A tryptophan set in a helix is the bulkiest residue of this site on the head-to-tail stopper protein. The rest of the site takes in largely nonpolar strands, other helical residues and an acidic C-terminal tail. The binder designed against it was a nanobody of 125 residues. All structures and outcomes here were computed rather than measured, with effects on binding read from models of the complex.

Target sequence: MNAVVRKARKKPVDIEFMVWPGGAASATPVINWVLEMGGTARWREADATLPELITIDTLEGTMQASPGDVIIRGVEGEFYPCKPGIFRKTYDILEED

Starting nanobody: QVQLQESGGGLVQPGGSLRLSCAASGFTVSNALMGWFRQAPGKEREFVAASIEQLGFTNYADSVKGRFTISTDNAKNTVYLQMNSLNSGDTAVYYCAAGPILRSRSSSPESYAYWGQGTQVTVSS

Modelled complex:
Amino acid sequence: MNAVVRKARKKPVDIEFMVWPGGAASATPVINWVLEMGGTARWREADATLPELITIDTLEGTMQASPGDVIIRGVEGEFYPCKPGIFRKTYDILEED
Amino acid sequence: QVQLQESGGGLVQPGGSLRLSCAASGFTVSNALMGWFRQAPGKEREFVAASIEQLGFTNYADSVKGRFTISTDNAKNTVYLQMNSLNSGDTAVYYCAAGPILRSRSSSPESYAYWGQGTQVTVSS
Repeated sequence: MNAVVRKARKKPVDIEFMVWPGGAASATPVINWVLEMGGTARWREADATLPELITIDTLEGTMQASPGDVIIRGVEGEFYPCKPGIFRKTYDILEED
Repeated sequence: QVQLQESGGGLVQPGGSLRLSCAASGFTVSNALMGWFRQAPGKEREFVAASIEQLGFTNYADSVKGRFTISTDNAKNTVYLQMNSLNSGDTAVYYCAAGPILRSRSSSPESYAYWGQGTQVTVSS
């Protein structure tokens, strides 16, 4: 018997996020946030083949974000991108009253 | 260059309705934190409502929940504040504001980098 497809439901957990609309100036808060969390990040300007992006490196791995991405920090400190449309469907934004 | 221009203020009787508009240029409103604040004479500027259109986020001050609705027309790059069931406590200059989508709270004026000139709303019998 090989592996089979099984189902699970994710436990609800709070995450942190920022949105990067693109541009070097708007990348600075993202880079600072990643530094606060013990990772490294850099903005890379567009070249002939790729648009601009932010690269984030942590112990959990490397990720890249494109302009307009929601950048999520998960519960284990991992960073991952999410398209704003997907974020809208899958997250509620929490704020203290 | 970023600019915000409010319009739609005026004199209205208690219980009446108004819709304020905030036309934006120099950025796309759906990609920003958009807010409405108001200031009555002799008072501090207070939070009214905020939205992040692309993320489906809205927030309202308790004093306006259920009466005011923030919305966006992307084709016109314009944010609206529909104000219903107005009372004398709603009399103020209303300001549109815009800011980046950061970890800051939407109700804090410090979250907003750009502000309009304001439009007067007066509720009187």

Residues are numbered sequentially along each chain, without an antibody numbering scheme. In the starting model, the binder's CDR2 lay against target residues F17, P84, F87, I93 and E95, while CDR3 reached from M18, V19, P29 and the tryptophan, W33, to the tail. Each round edited the running best and was compared with it.

In round 1, L55Y was predicted to render the binder far less potent than the running best. The original CDR2 leucine had nestled among the target's F17, P84, F87 and I93, a nonpolar pocket well suited to an aliphatic side chain. With tyrosine, no reliable binding arrangement emerged. Its rigid ring and polar hydroxyl may have been hard to accommodate there.

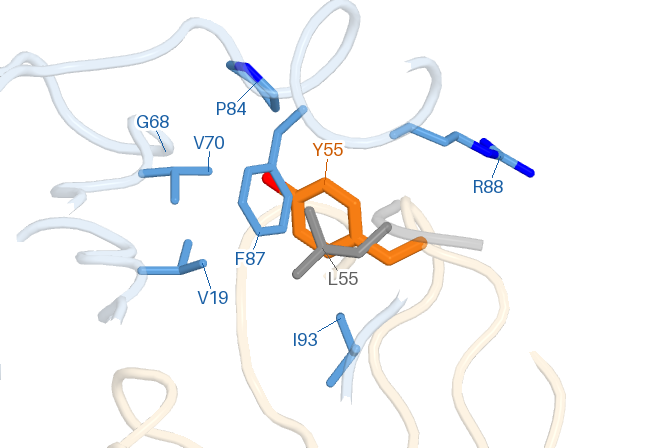
L55Y is shown near target residues P84, F87 and I93, with the old side chain in gray, the new one in orange and the target's residues in blue. These views use one predicted model apiece and draw its polar contacts as dashes; the text counts only contacts that most of the models share.

For the L55F variant of round 2, modelled binding deteriorated sharply. Phenylalanine is tyrosine without the hydroxyl, yet it too could not be placed with confidence. The hydroxyl alone therefore could not account for round 1, and the size or flat shape of the ring was the likelier difficulty.

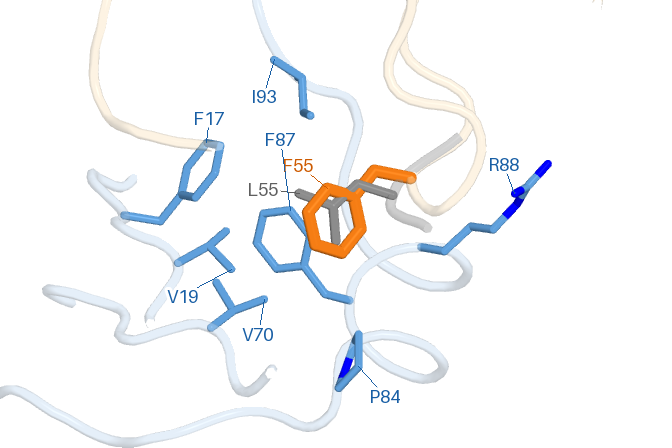
L55F is shown with target residues F17, P84, F87 and I93.

In round 3, S106R seemed to diminish predicted affinity greatly. This CDR3 serine had hydrogen-bonded to the target's E95 through both its backbone and its side chain. Arginine might look a natural partner for a glutamate, but the complex became uncertain. Close-range hydrogen bonding probably mattered more here than complementary charge.

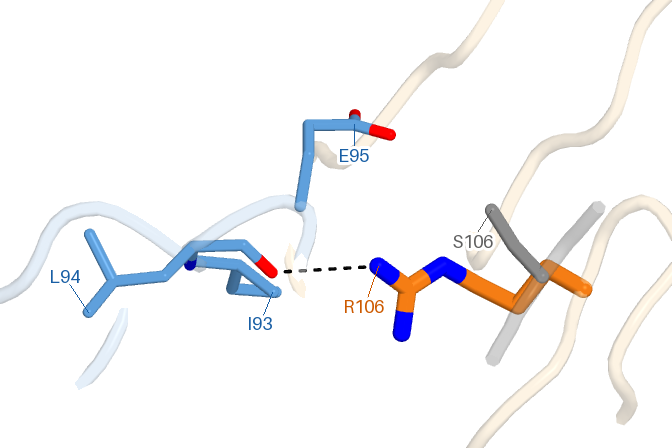
S106R is shown beside target residues I93, L94 and E95.

When it came to G56P in round 4, predicted binding got worse. The CDR2 glycine had only grazed the target's R88, and the proline variant had no dependable pose. Glycine permits backbone angles that proline forbids, so the edit may have distorted the loop between the binder's L55 and F57.

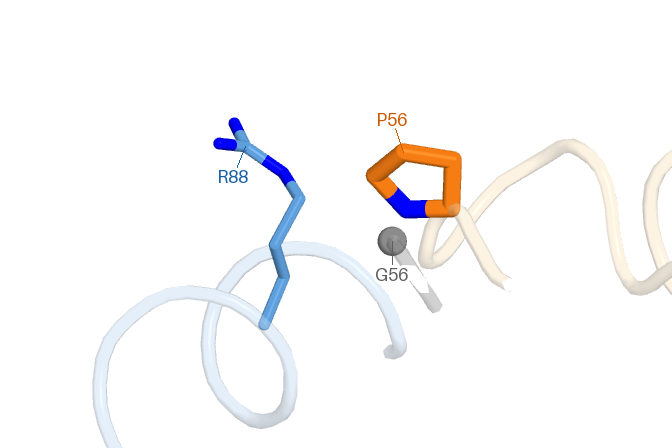
G56P is shown near target residue R88.

Round 5 tried F57W, which was expected to leave the binder less potent. The CDR2 phenylalanine had rested against the target's I93 and E95. Tryptophan preserved aromatic character but gave no convincing complex, perhaps because its larger double ring did not fit the same space.

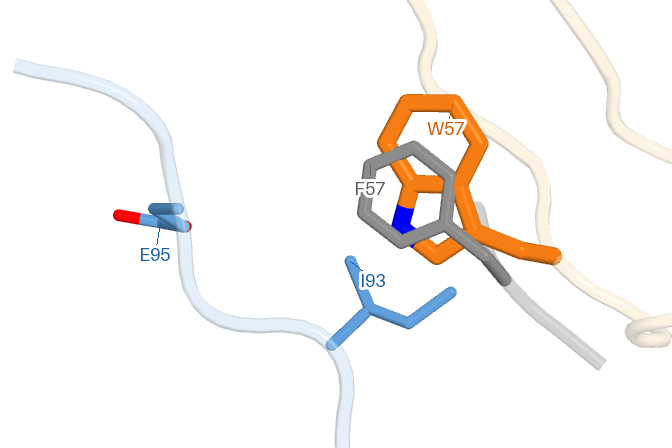
F57W is shown with target residues I93 and E95.

For the round 6 variant, combining L55I, N59S and R105E, computed binding fell steeply. The edits altered the pocket leucine, shortened a CDR2 asparagine that had hydrogen-bonded to the target's E95, and reversed the charge of a CDR3 arginine that had formed a salt bridge with the target's E96. No trustworthy pose remained. Repulsion from the acidic tail was plausible, but the loss could not be assigned to any one edit.

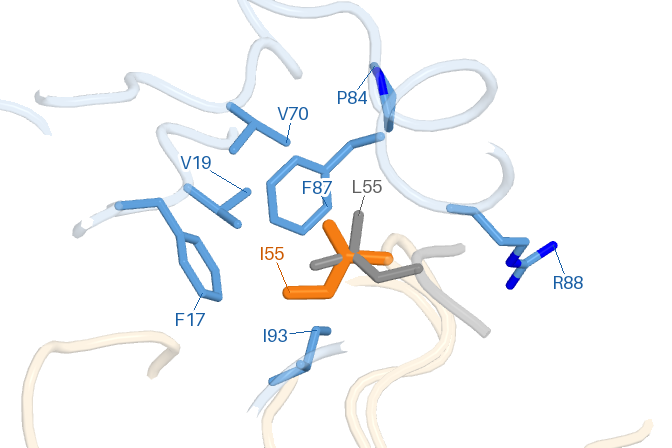
L55I is shown among target residues F17, P84, F87 and I93.

In round 7, L55V appeared to weaken modelled affinity severely, and the binder's position was left unresolved. Valine is nonpolar, but it is shorter than leucine and branches closer to the backbone, so it may not have reached the target's P84, F87 and I93. Taken with the aromatic variants, this suggested a pocket selective for shape.

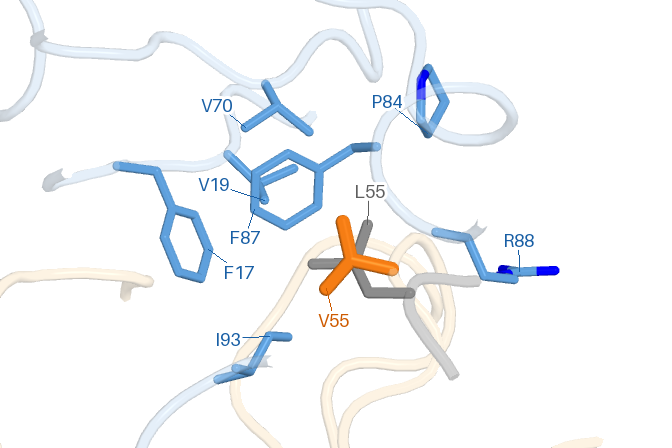
L55V is shown with target residues F17, P84, F87 and I93.

With N31A in round 8, predicted binding got better. The CDR1 asparagine had made no consistent contact, whereas alanine packed against the target's P21. The binder's F27 and A32 also settled onto that proline, and T28 formed a backbone-to-backbone hydrogen bond with it, although I101 lost its packing on the target's V19. Replacing a polar amide with a methyl group apparently let CDR1 approach the nonpolar ring. N31A was carried forward.

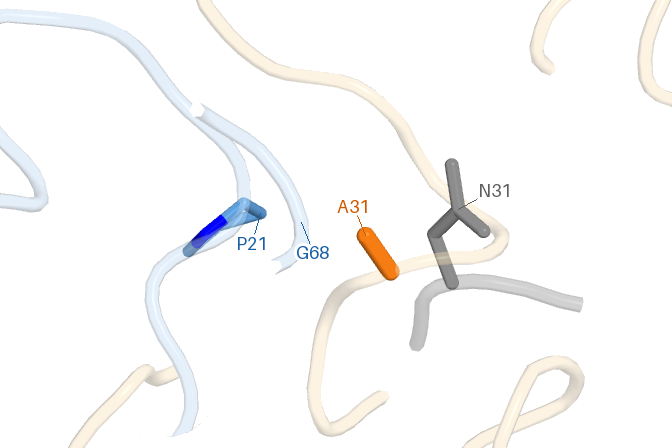
N31A is shown near target residues P21 and G68.

In round 9, L55S was predicted to make the binder much less potent than the new running best. The leucine now contacted the target's V70 along with P84, F87 and I93. Serine, small and polar, yielded no credible pose and would presumably have left that hydrophobic pocket unfilled.

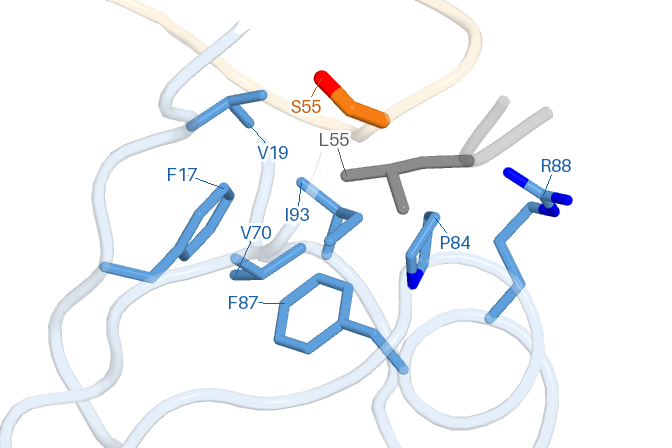
L55S is shown with target residues V70, P84, F87 and I93.

For the P100K variant of round 10, modelled binding worsened markedly. The CDR3 proline had lain against the target's helical residues S26 and P29, and with lysine the docking became unreliable. The edit both freed the backbone and brought a charge to an uncharged surface, either of which could have unsettled the loop.

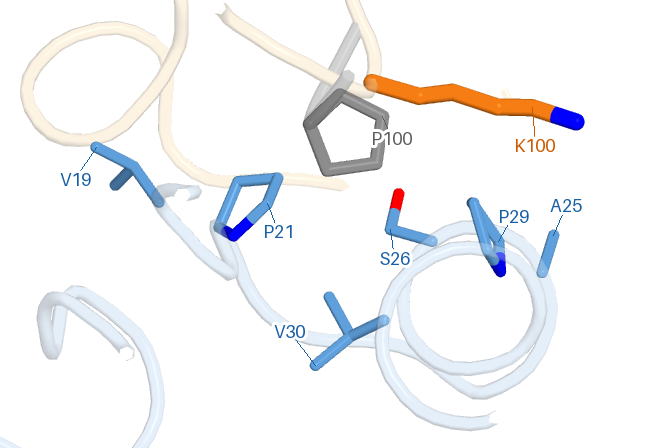
P100K is shown near target residues P21, S26 and P29.

In round 11, S106N seemed to reduce computed affinity substantially. Both of the serine's hydrogen bonds to the target's E95 disappeared, and asparagine found no lasting contact in their place. The bond between the binder's T28 and the target's P21 was also lost. Asparagine can form hydrogen bonds, but like arginine it may have been too large for a position held so close to the tail.

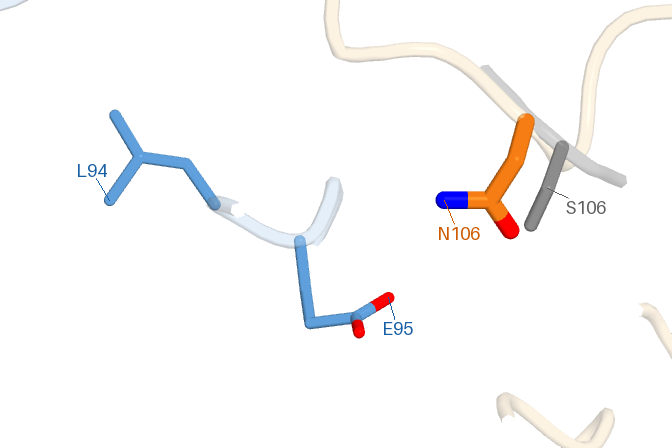
S106N is shown beside target residues L94 and E95.

As for L102V in round 12, predicted binding improved. In the running best, this CDR3 leucine only brushed the target's F17 and M18, while the shorter valine packed against M18. Valine favors an extended backbone, which may have helped the loop lie along this target strand. L102V joined N31A in the running best.

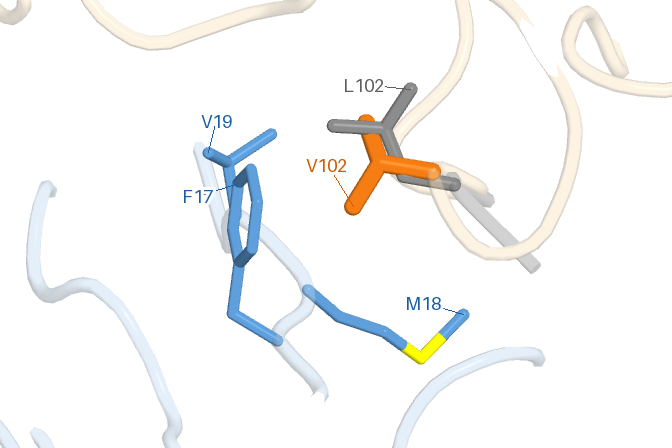
L102V is shown with target residues F17, M18 and V19.

Round 13 combined L55I, G99N and R103P, which were expected to render the binder far less potent. The pocket leucine changed its branching, a CDR3 glycine with no stable contact gained a side chain, and a CDR3 arginine was removed from its salt bridge with the target's E36. The resulting model was too uncertain to interpret. L55I had also been present in round 6, but its own effect was never isolated.

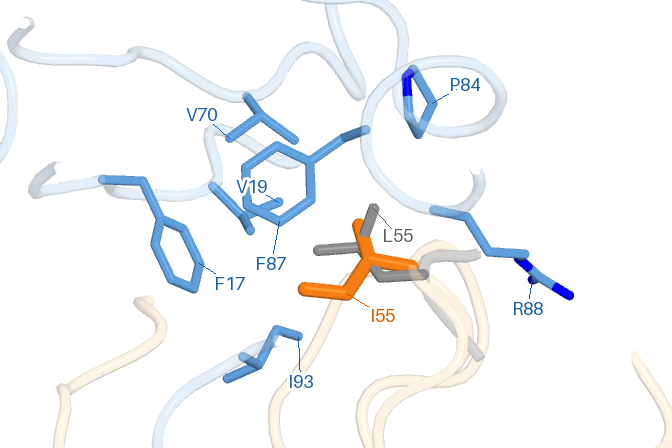
L55I is shown near target residues V70, P84, F87 and I93.

For the P100L variant of round 14, computed binding deteriorated greatly. The proline had packed on the target's P29, but leucine lay against P21 instead. The binder's T28 lost its backbone bond to P21, A32 lost its packing there, and I52 parted from the target's V19. In this loop context, leucine seemed to intrude on the surface used by CDR1.

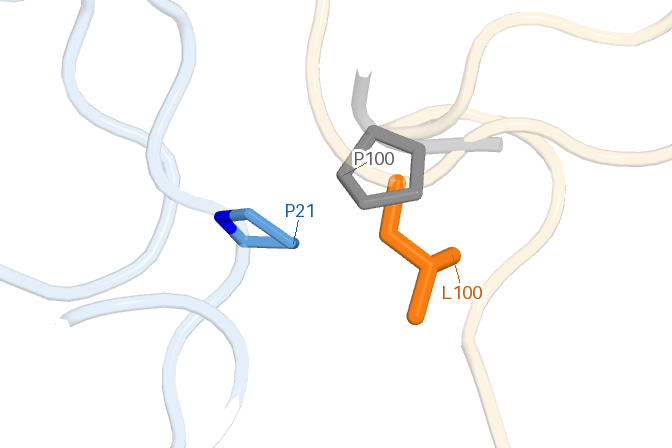
P100L is shown near target residue P21, with the old binder laid onto the new pose.

In round 15, F27I appeared to lower predicted affinity. Isoleucine still touched the target's P21, as the CDR1 phenylalanine had, but the neighboring T28 lost its backbone hydrogen bond to that residue. The aromatic ring may have helped hold CDR1 in the shape that this bond required.

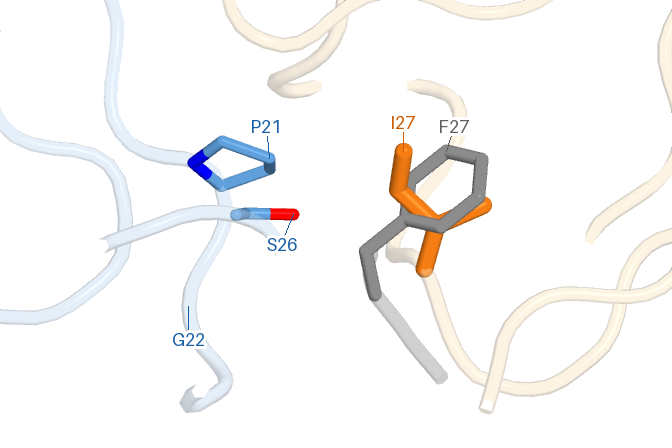
F27I is shown with target residues P21, G22 and S26.

When L33P, P100E and S106Q came together in round 16, modelled binding got much worse, and no well-defined complex was found. The CDR1 leucine had scarcely met the target's V19, the proline had packed on P29, and the serine had hydrogen-bonded to E95. A constrained backbone, a charge beside a nonpolar ring and a longer side chain at the tail were all possible causes that could not be separated.

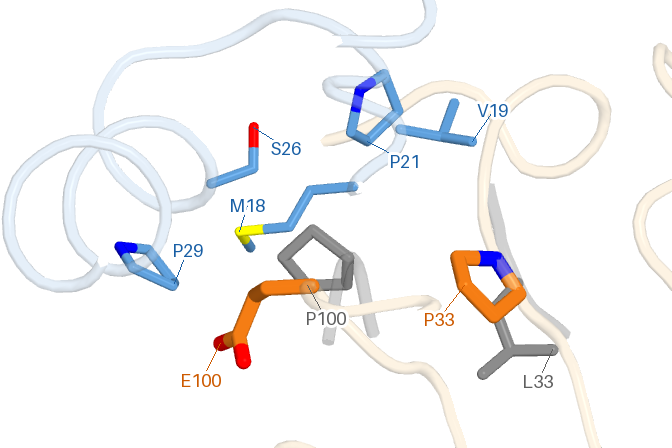
P100E and L33P are shown near target residues V19, P21 and P29.

In round 17, G99A, P100L and I101V were together predicted to render the binder far more potent. The pose shifted. In CDR3, A99 remained without steady contact, L100 took over the proline's packing on the target's P29, and V101 packed on M18 and W33, where isoleucine had only skimmed M18. In CDR1, T28 exchanged its backbone bond to P21 for packing on that residue and a hydrogen bond to S26. A31 gained contact with V19, while F27 and A32 left P21.

Since P100L alone had been strongly unfavorable, its effect evidently depended on its neighbors. The three edits may have reshaped the loop so that leucine could face P29, though none could be credited individually. All three were carried forward.

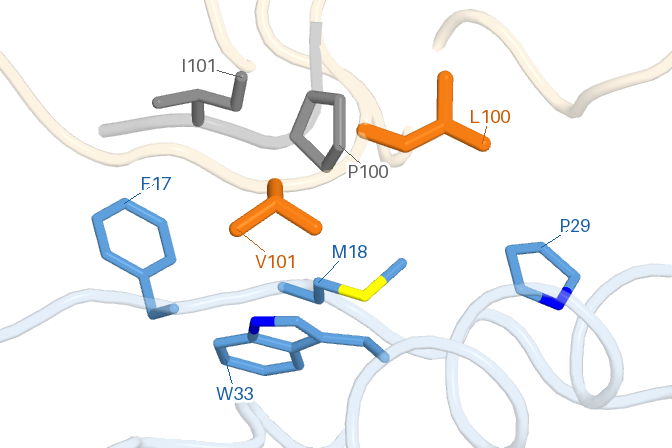
P100L and I101V are shown with target residues M18, P29 and W33, with the old binder laid onto the new pose.

For the R105F variant of round 18, predicted binding persisted about unchanged. The arginine had stretched along the target's L94, E95, E96 and D97, forming a salt bridge with D97. Phenylalanine gave up the salt bridge but covered the same residues, suggesting that broad packing could stand in for charge pairing here. The running best kept its arginine.

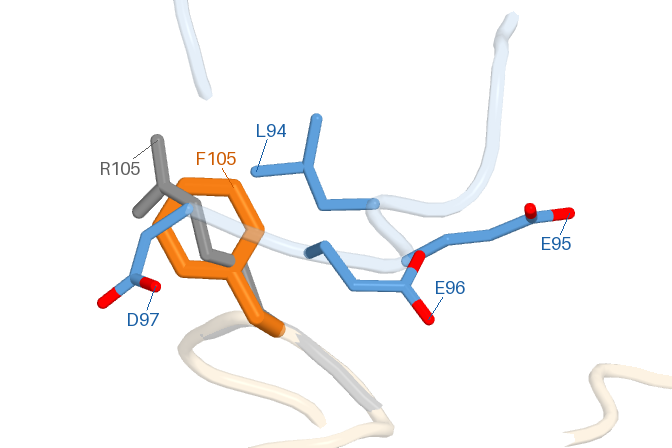
R105F is shown along target residues L94, E95, E96 and D97.

The best design overall was that of round 17, carrying N31A, G99A, P100L, I101V and L102V. Its interface was modelled with confidence, and its predicted binding was far better than that of the starting nanobody.

Final sequence: QVQLQESGGGLVQPGGSLRLSCAASGFTVSAALMGWFRQAPGKEREFVAASIEQLGFTNYADSVKGRFTISTDNAKNTVYLQMNSLNSGDTAVYYCAAALVVRSRSSSPESYAYWGQGTQVTVSS

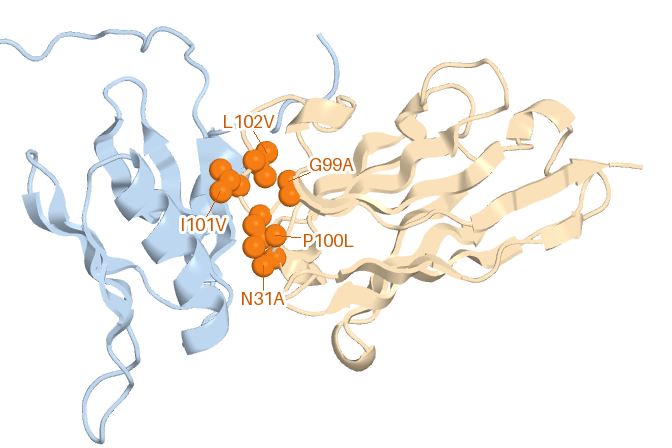
The final complex is shown with the target in pale blue, the binder in pale orange and the side chains that differ from the start as orange spheres.

The predictions favored a binder that met the target's nonpolar surfaces with closely fitted side chains. Leucine at binder position 55 filled the pocket formed in the final model by F17, V19, V70, P84 and F87, and both aromatic and smaller replacements fared badly. Beside it, glycine was preferred to proline at 56, and phenylalanine to tryptophan at 57. A small nonpolar residue at 31 suited the target's V19 and P21. In CDR3, L100, V101 and V102 covered the target's P29, W33, M18 and F17, with V102 also pairing its backbone with F17. Leucine at 100 was favored only in the company of A99 and V101.

At the target's tail, the models favored serine at binder position 106, finally hydrogen-bonded to the backbone of L94, and a large side chain at 105, either arginine or phenylalanine. The binder's R103 ended in a salt bridge with the target's E16, though its contribution was never tested alone. The predictions argued against resizing L55, enlarging S106, placing a charge at 100 or removing the aromatic ring at 27.